# Reading a minibinder interface on an SIS domain protein, swap by swap

The target was an SIS domain protein from Actinomyces, possibly a single domain of a longer chain. Its binding site lay mostly on helices, where nonpolar side chains sat among charged ones, many of them acidic.

Target sequence: MGVHDLDLQASSRSLDAAVFEKVADLLADENRRLHLAAVASGRPVMRYFATLLGYLRGNVVLLDGPDVWAHAAAGIDSDSVVMVSVFDRSPAPVAALIETASEAGASTVMVTNRPGGPLTAEVDHLLAITSQSSPMFRSRVPLMAVLEALLDAICVRVEGADERAGRIEEFFERAGSYVTS

Starting minibinder, 70 residues: SSPEEEFLVRAGKDALRLIHPIYQDSPRVSPDAKARLRELFATSFDRIETVADVRDFKRRVREIIDEDAR

Structure prediction before any mutation:
């Protein structure tokens, strides 16, 4: 219990509130095309994020696999926002995506548990998280927490988002009502 | 509750624990809103037990932030 609280407190200290709010502004701007990317074990979490974010705003594309990255890169321009999640490793495809996005004038965002890793100096906005939880699960809880916090922050920024989010919540509650004791 | 619900509740509470200090440090949030957030967390956070409780708590946080932006 105390270790968990210290871990979350450490993550909060590593997150700059102004950067967090700037990222929320970027992700909530429906005029900008949002490209979301992750590799390996980060893909399920980013897909979760992309799915829920898509209910809040349009113009969201999940980059899933090298073929999609190459085709999407042709459309990246200065109106684009490219967000990547990087955990423990910085794969070469992520480096290529960041370079392409930066050269096109897009806004770039990285969420990572390795704030001193390669590529962190190459993005416009860095959301750094700290994990000192158990070795078995140290990388996932802070990432999920940051992404859910971003969804909440985006929700208050996008007009009509509460109504759409409410319909999603009603579905989940209905699905839970059919699973009794 | 099911193990799945316990996981979702924990994830939601962790997100709330993360965003609270962010709002407390934010220059966009007024001192009054910061105080209201501290009171909400102090009185209601430990009572969160279900997914519906998490959603209600997040709604109350959004209401404080929305009212502050006016």
């Amino acid at each position: 219990m105390g270790v968990h609280d210290l871990d979350l407190q450490a993550s909060s200290r590593s997150l700059d509130a102004a950067v967090f709010e700037k990222v929320a502004d970027l992700l909530a701007d429906e005029n900008r095309r949002l490209h979301l990317a992750a590799v390996a074990s980060g893909r399920p979490v980013m897909r979760y994020f992309a799915t829920l974010l898509g209910y809040l705003r349009g113009n969201v594309v999940l980059l899933d696999g090298p073929d999609v990255w190459a085709h999407a890169a042709a459309g990246i321009d200065s109106d684009s926002v490219v967000m990547v999640s990087v955990f423990d490793r910085s794969p070469a495809p992520v480096a290529a995506l960041i370079e392409t996005a930066s050269e096109a004038g897009a806004s770039t965002v990285m969420v990572t548990n390795r704030p001193g890793g390669p590529l962190t100096a190459e993005v416009d906005h860095l959301l750094a998280i700290t994990s000192q939880s158990s070795p078995m699960f140290r990388s996932r809880v802070p990432l999920m927490a940051v992404l859910e916090a971003l969804l909440d922050a985006i929700c208050v920024r996008v007009e009509g988002a509460d109504e759409r989010a409410g319909r999603i919540e009603e579905f989940f509650e209905r699905a839970g009502s059919y699973v009794t004791s | 509750s099911s193990p799945e619900e316990e996981f979702l509740v924990r994830a939601g509470k962790d997100a709330l624990r993360l965003i609270h200090p962010i709002y407390q440090d934010s220059p966009r949030v007024s001192p009054d809103a910061k105080a209201r957030l501290r009171e909400l967390f102090a009185t209601s956070f430990d009572r969160i037990e279900t997914v519906a409780d998490v959603r209600d708590f997040k709604r109350r946080v959004r209401e404080i932030i929305d009212e502050d932006a006016r």

All structures and outcomes here came from computer prediction, and none was measured in an experiment. Each step made one or two swaps in the parent, meaning the best design up to that point. At the start, the binder met the target through helix 1, the loop after it, and helix 3.

## Step 1: S44->R + K58->S

Binder S44, in helix 2, had no consistent contact with the target, while K58, in helix 3, formed salt bridges with target E148 and D152. The double mutant was predicted to bind less avidly than the parent and was set aside.

It could not be placed reliably on the target. Removing a positive charge from beside acidic residues was the likelier cause, although the swaps were not tested separately.

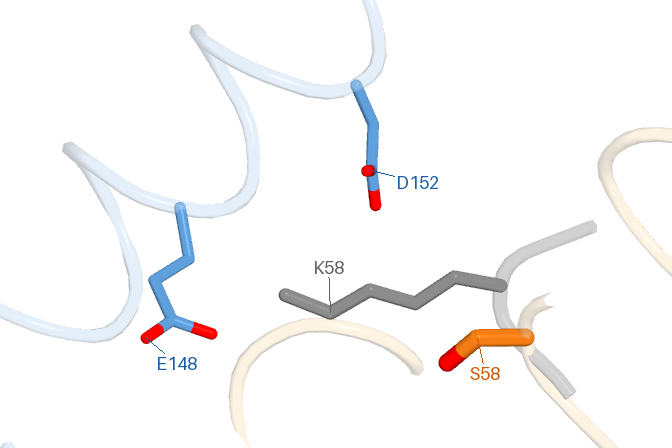
K58->S beside target E148 and D152, with the old side chain gray, the new one orange and target residues blue. These views use one predicted model apiece and draw its polar contacts as dashes; the text goes by what most predictions agree on, which may be fewer bonds.

## Step 2: L18->N

Binder L18, in helix 1, nestled against target S11, S12, L15, A145 and V146. Were the swap adopted, the prediction ran, the target would be held more weakly, so leucine stayed.

No dependable binding geometry emerged. Asparagine is close to leucine in size, but its amide needs hydrogen-bond partners, which this largely nonpolar patch probably supplied poorly.

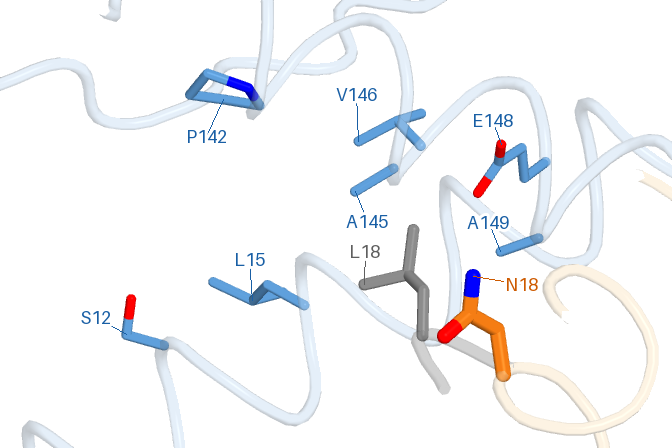
L18->N among target residues including S12, L15, A145 and V146.

## Step 3: R28->D

From the binder's loop, R28 leaned on target E21 and formed salt bridges with E21 and D25, despite the nearby positive charge of target R157. Compared with the parent, the binder carrying aspartate showed a loss of predicted affinity and was dropped.

Its position on the target was uncertain. The charge reversal presumably turned attraction to E21 and D25 into repulsion, outweighing any benefit near R157.

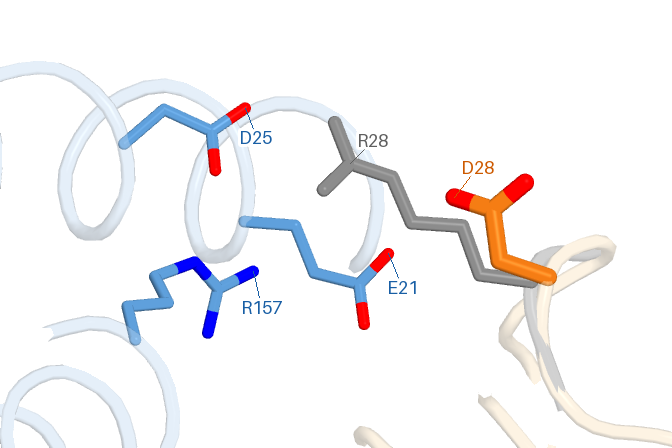
R28->D, overlaid on the parent's pose, with target E21, D25 and R157.

## Step 4: A11->V

Binder A11, in helix 1, only grazed target M144 and E148. In silico, the valine variant's affinity improved greatly over the parent's, and it became the new parent.

V11 rested against both target residues, and binder F7, a helical turn away, also gained contact with M144. Valine's extra methyl groups likely filled a gap. Even a glutamate such as E148 offers some nonpolar surface along its carbon stem.

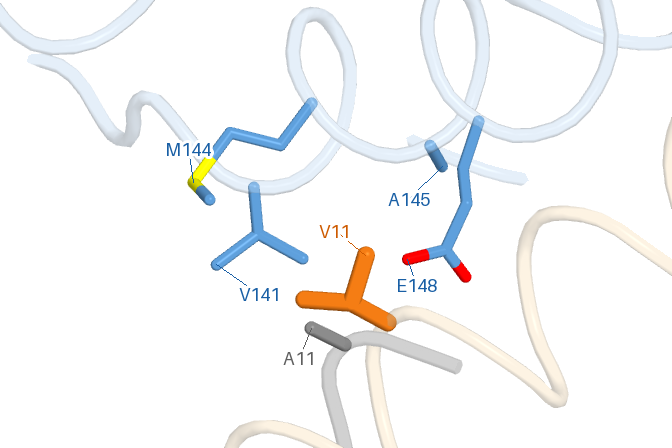
A11->V facing target V141, M144, A145 and E148.

## Step 5: D14->N

Binder D14, in helix 1, lay against target L8. The binder bearing asparagine was predicted to engage the target far less tightly than the parent did, and D14 was kept.

N14 still touched L8, so the contacts did not explain the drop. Because the swap preserves shape while removing a negative charge, that charge may have mattered indirectly.

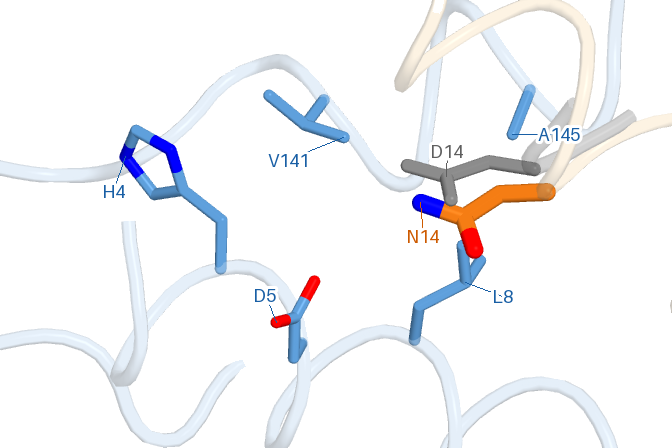
D14->N near target H4, D5, L8 and V141.

## Step 6: D14->W

The same binder aspartate beside target L8 was next exchanged for tryptophan. The computed verdict was much weaker binding than the parent's, and the swap was rejected.

W14 kept L8 and reached target V141, while binder R28 no longer pressed against target E21. Reaching more of the target was evidently not enough. Both replacements at position 14 lacked the carboxylate, which suggested a role for it without revealing one.

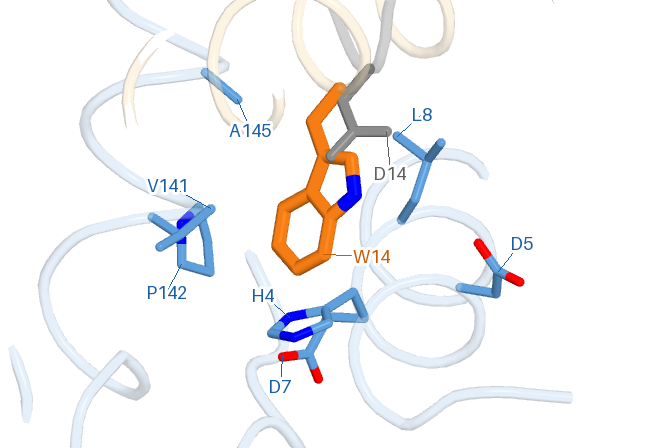
D14->W with surrounding target residues including L8, V141 and P142.

## Step 7: L18->V + S26->Y

In this parent, binder L18 contacted target S12, A145 and V146, and S26, in the binder's loop, hydrogen-bonded to target E21. The double mutant was expected to bind far less avidly than the parent and went no further.

The complex was too uncertain to read. Valine may have been too short to replace leucine, and tyrosine too long to preserve serine's hydrogen bond, but their effects could not be separated.

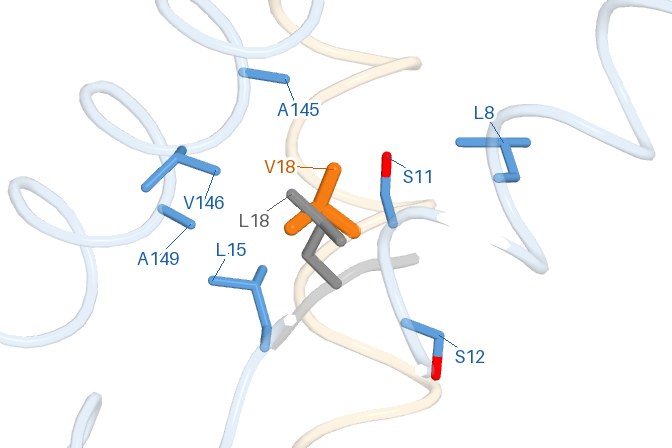
L18->V opposite target S12, L15, A145 and V146.

## Step 8: S26->H + R62->N

Binder S26 supplied the hydrogen bond to target E21, while R62, in helix 3, lay across target C155 and V156. With these swaps adopted, the target would be held much more weakly, according to the prediction, so the parent stood.

No trustworthy arrangement was found. Histidine might have disturbed the loop's hydrogen bond, the short asparagine might have lost arginine's reach, or both.

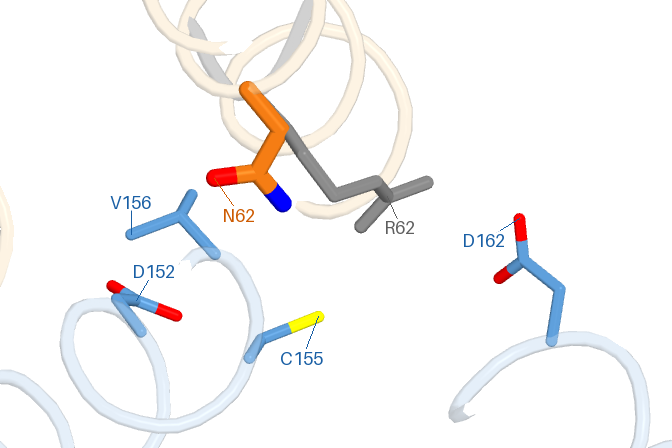
R62->N, superimposed on the parent's pose, with target D152, C155, V156 and D162.

## Step 9: K58->Y

Binder K58, the salt-bridge partner of target E148 and D152, was now changed alone. Relative to the parent, the tyrosine variant showed a large loss of computed affinity and was discarded.

Its contacts could not be assigned with confidence. Neutral replacements both small and large had now accompanied losses, pointing to lysine's charge as the useful property.

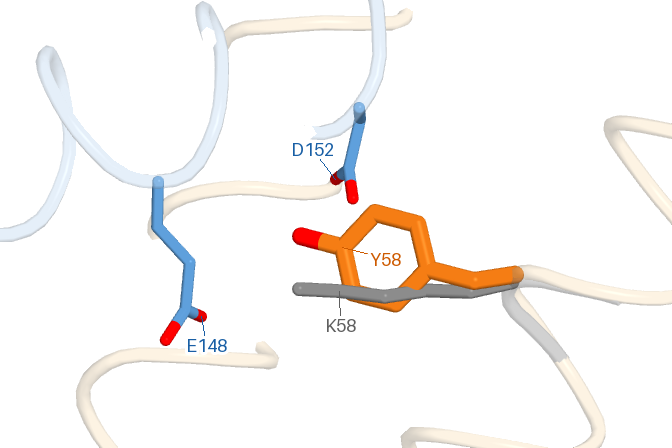
K58->Y, laid onto the parent's pose, beside target E148 and D152.

## Step 10: R62->T

This swap altered only binder R62, which lay over target C155 and V156. The variant's modelled affinity declined relative to the parent's, and arginine remained.

T62 retained V156 but lost C155. Threonine probably could not cover the surface spanned by arginine's long stem, and its branching near the backbone also suits helices less well.

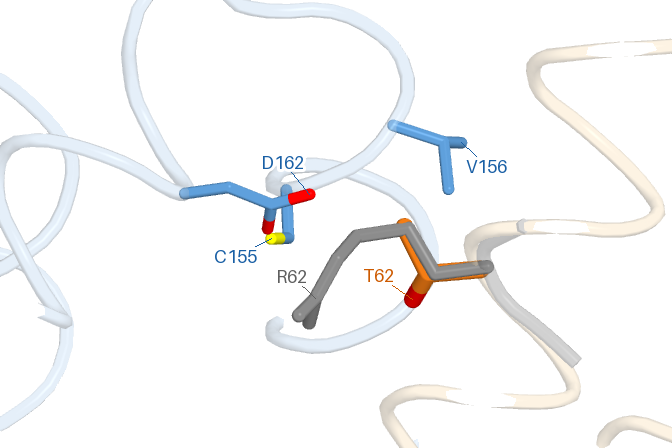
R62->T next to target C155, V156 and D162.

## Step 11: R17->E + I19->L

In binder helix 1, R17 brushed target L8, and I19 sat against target A149 and A153. The binder bearing both swaps was predicted to engage the target more tightly than the parent did, and both were carried forward.

E17 made no lasting target contact. L19 kept A149 and traded A153 for target F20 and D152. Leucine branches farther from the backbone than isoleucine and may have fitted better, although this step alone could not assign the credit.

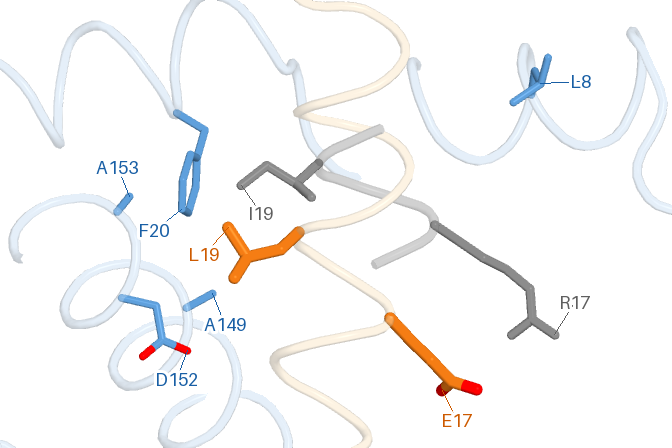
R17->E + I19->L with target L8, F20, A149, D152 and A153.

## Step 12: G12->N

Binder G12, in helix 1, made only glancing contact with target E148. For asparagine, the computed call was weakened binding relative to the parent, so glycine stayed.

N12 hardly touched E148 either, and neighboring binder V11 lost its contact with that residue. The added side chain may have kept the helix from settling as closely.

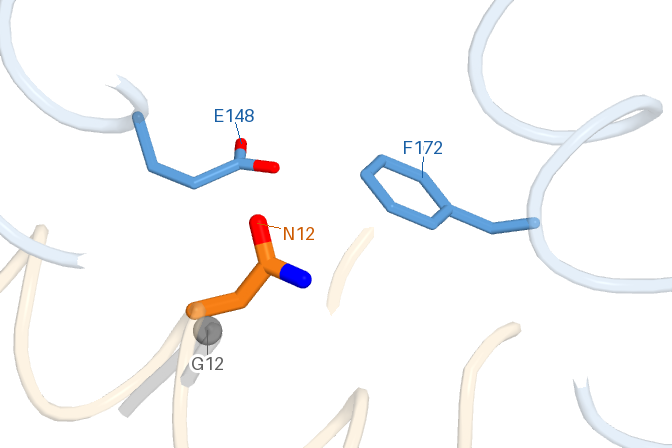
G12->N near target E148 and F172.

## Step 13: V11->Y + I22->F

Along binder helix 1, V11 met target M144 and E148, and I22 met target A17 and F20. The doubly aromatic mutant was predicted to bind much less avidly than the parent and was not retained.

It had no well-defined placement. Either ring could have overfilled a space suited to a smaller side chain, and neither could be blamed individually.

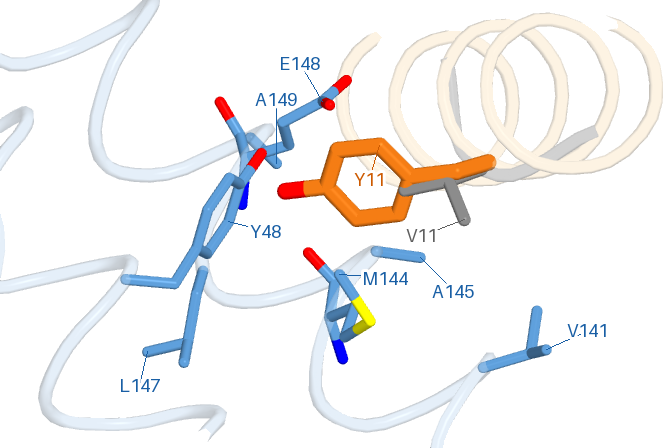
V11->Y, overlaid on the parent's pose, among target residues including Y48, M144 and E148.

## Step 14: R10->P

Binder R10, in helix 1, just skimmed target V141. Were proline adopted, the modelled hold on the target would be far weaker, and the parent was therefore unchanged.

P10 had no stable target contact, but losing so faint a touch hardly explained the result. Proline lacks the backbone hydrogen that helical bonding needs, so it probably distorted the helix next to binder V11.

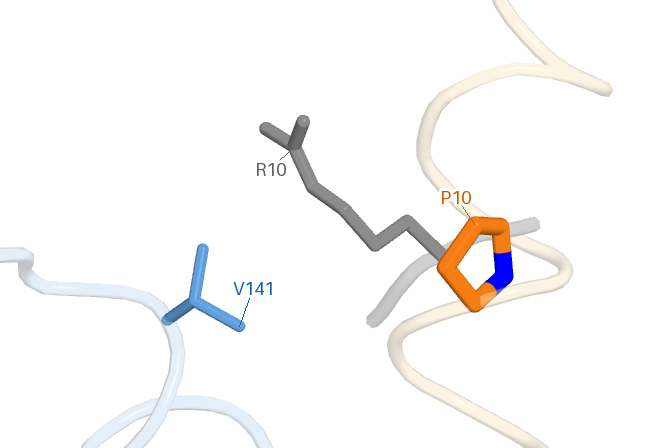
R10->P beside target V141.

## Step 15: D66->I

Binder D66, in helix 3, sat close to another negative residue, target D162. Compared with the parent, the binder carrying isoleucine showed a gain in predicted affinity and took its place.

I66 settled against target V156 and D162. Meanwhile, target D152 gained contact with binder R62 and lost its contact and salt bridge with binder K58. Relief of repulsion plus new nonpolar contact plausibly produced the net gain.

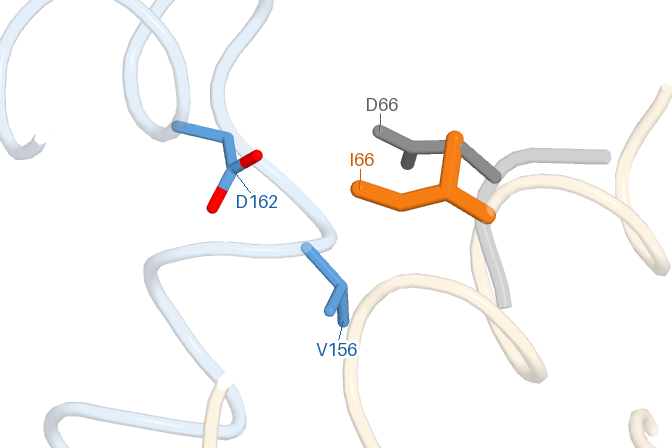
D66->I facing target V156 and D162.

## Step 16: V11->A + L19->I

These swaps restored two starting residues in binder helix 1, where V11 touched target M144 and E148, and L19 touched target F20, A149 and D152. In silico, affinity declined steeply relative to the parent, which kept V11 and L19.

A11 only brushed target M144 and A145, while I19 contacted target F20, A149 and A153. Given step 4, losing valine likely explained much of the decline, leaving leucine's share unresolved.

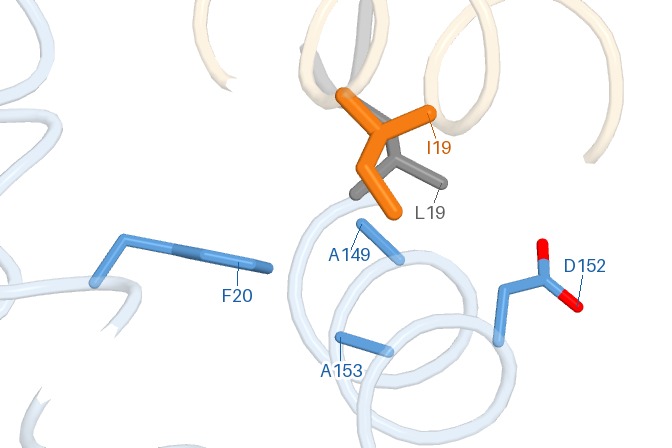
L19->I with target F20, A149, D152 and A153.

## The top-ranked design and what the target favors

The best design came from step 15 and carried A11->V + R17->E + I19->L + D66->I. Its predicted binding was far better than the starting design's, and its interface was modelled with confidence.

Final sequence: SSPEEEFLVRVGKDALELLHPIYQDSPRVSPDAKARLRELFATSFDRIETVADVRDFKRRVREIIIEDAR

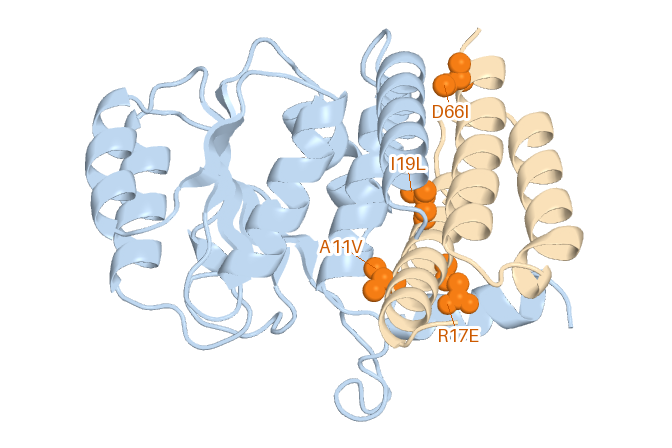
The final complex, with the target pale blue, the binder pale orange and side chains differing from the start as orange spheres.

The predictions favored a closely fitted nonpolar face on binder helix 1. F7 and V11 covered target M144, A15 and L18 met the surface around target A145, and L19 and I22 reached target F20. Medium-sized aliphatic side chains served well, with valine at position 11 the clearest case.

Around that face, they favored polar and positive partners for the target's acids: binder S26 and R28 at target E21, R28 also at D25, binder K58 at target E148, and the long binder R62 at target D152 and D162. Binder I65 and I66 added nonpolar contact with target V156.

They also favored keeping binder G12 and, for unclear reasons, D14. They argued against an acid at binder position 28 or 66, a neutral residue at 58, a short one at 62, a polar one at 18, proline within helix 1, and aromatic rings at 11 and 22 together.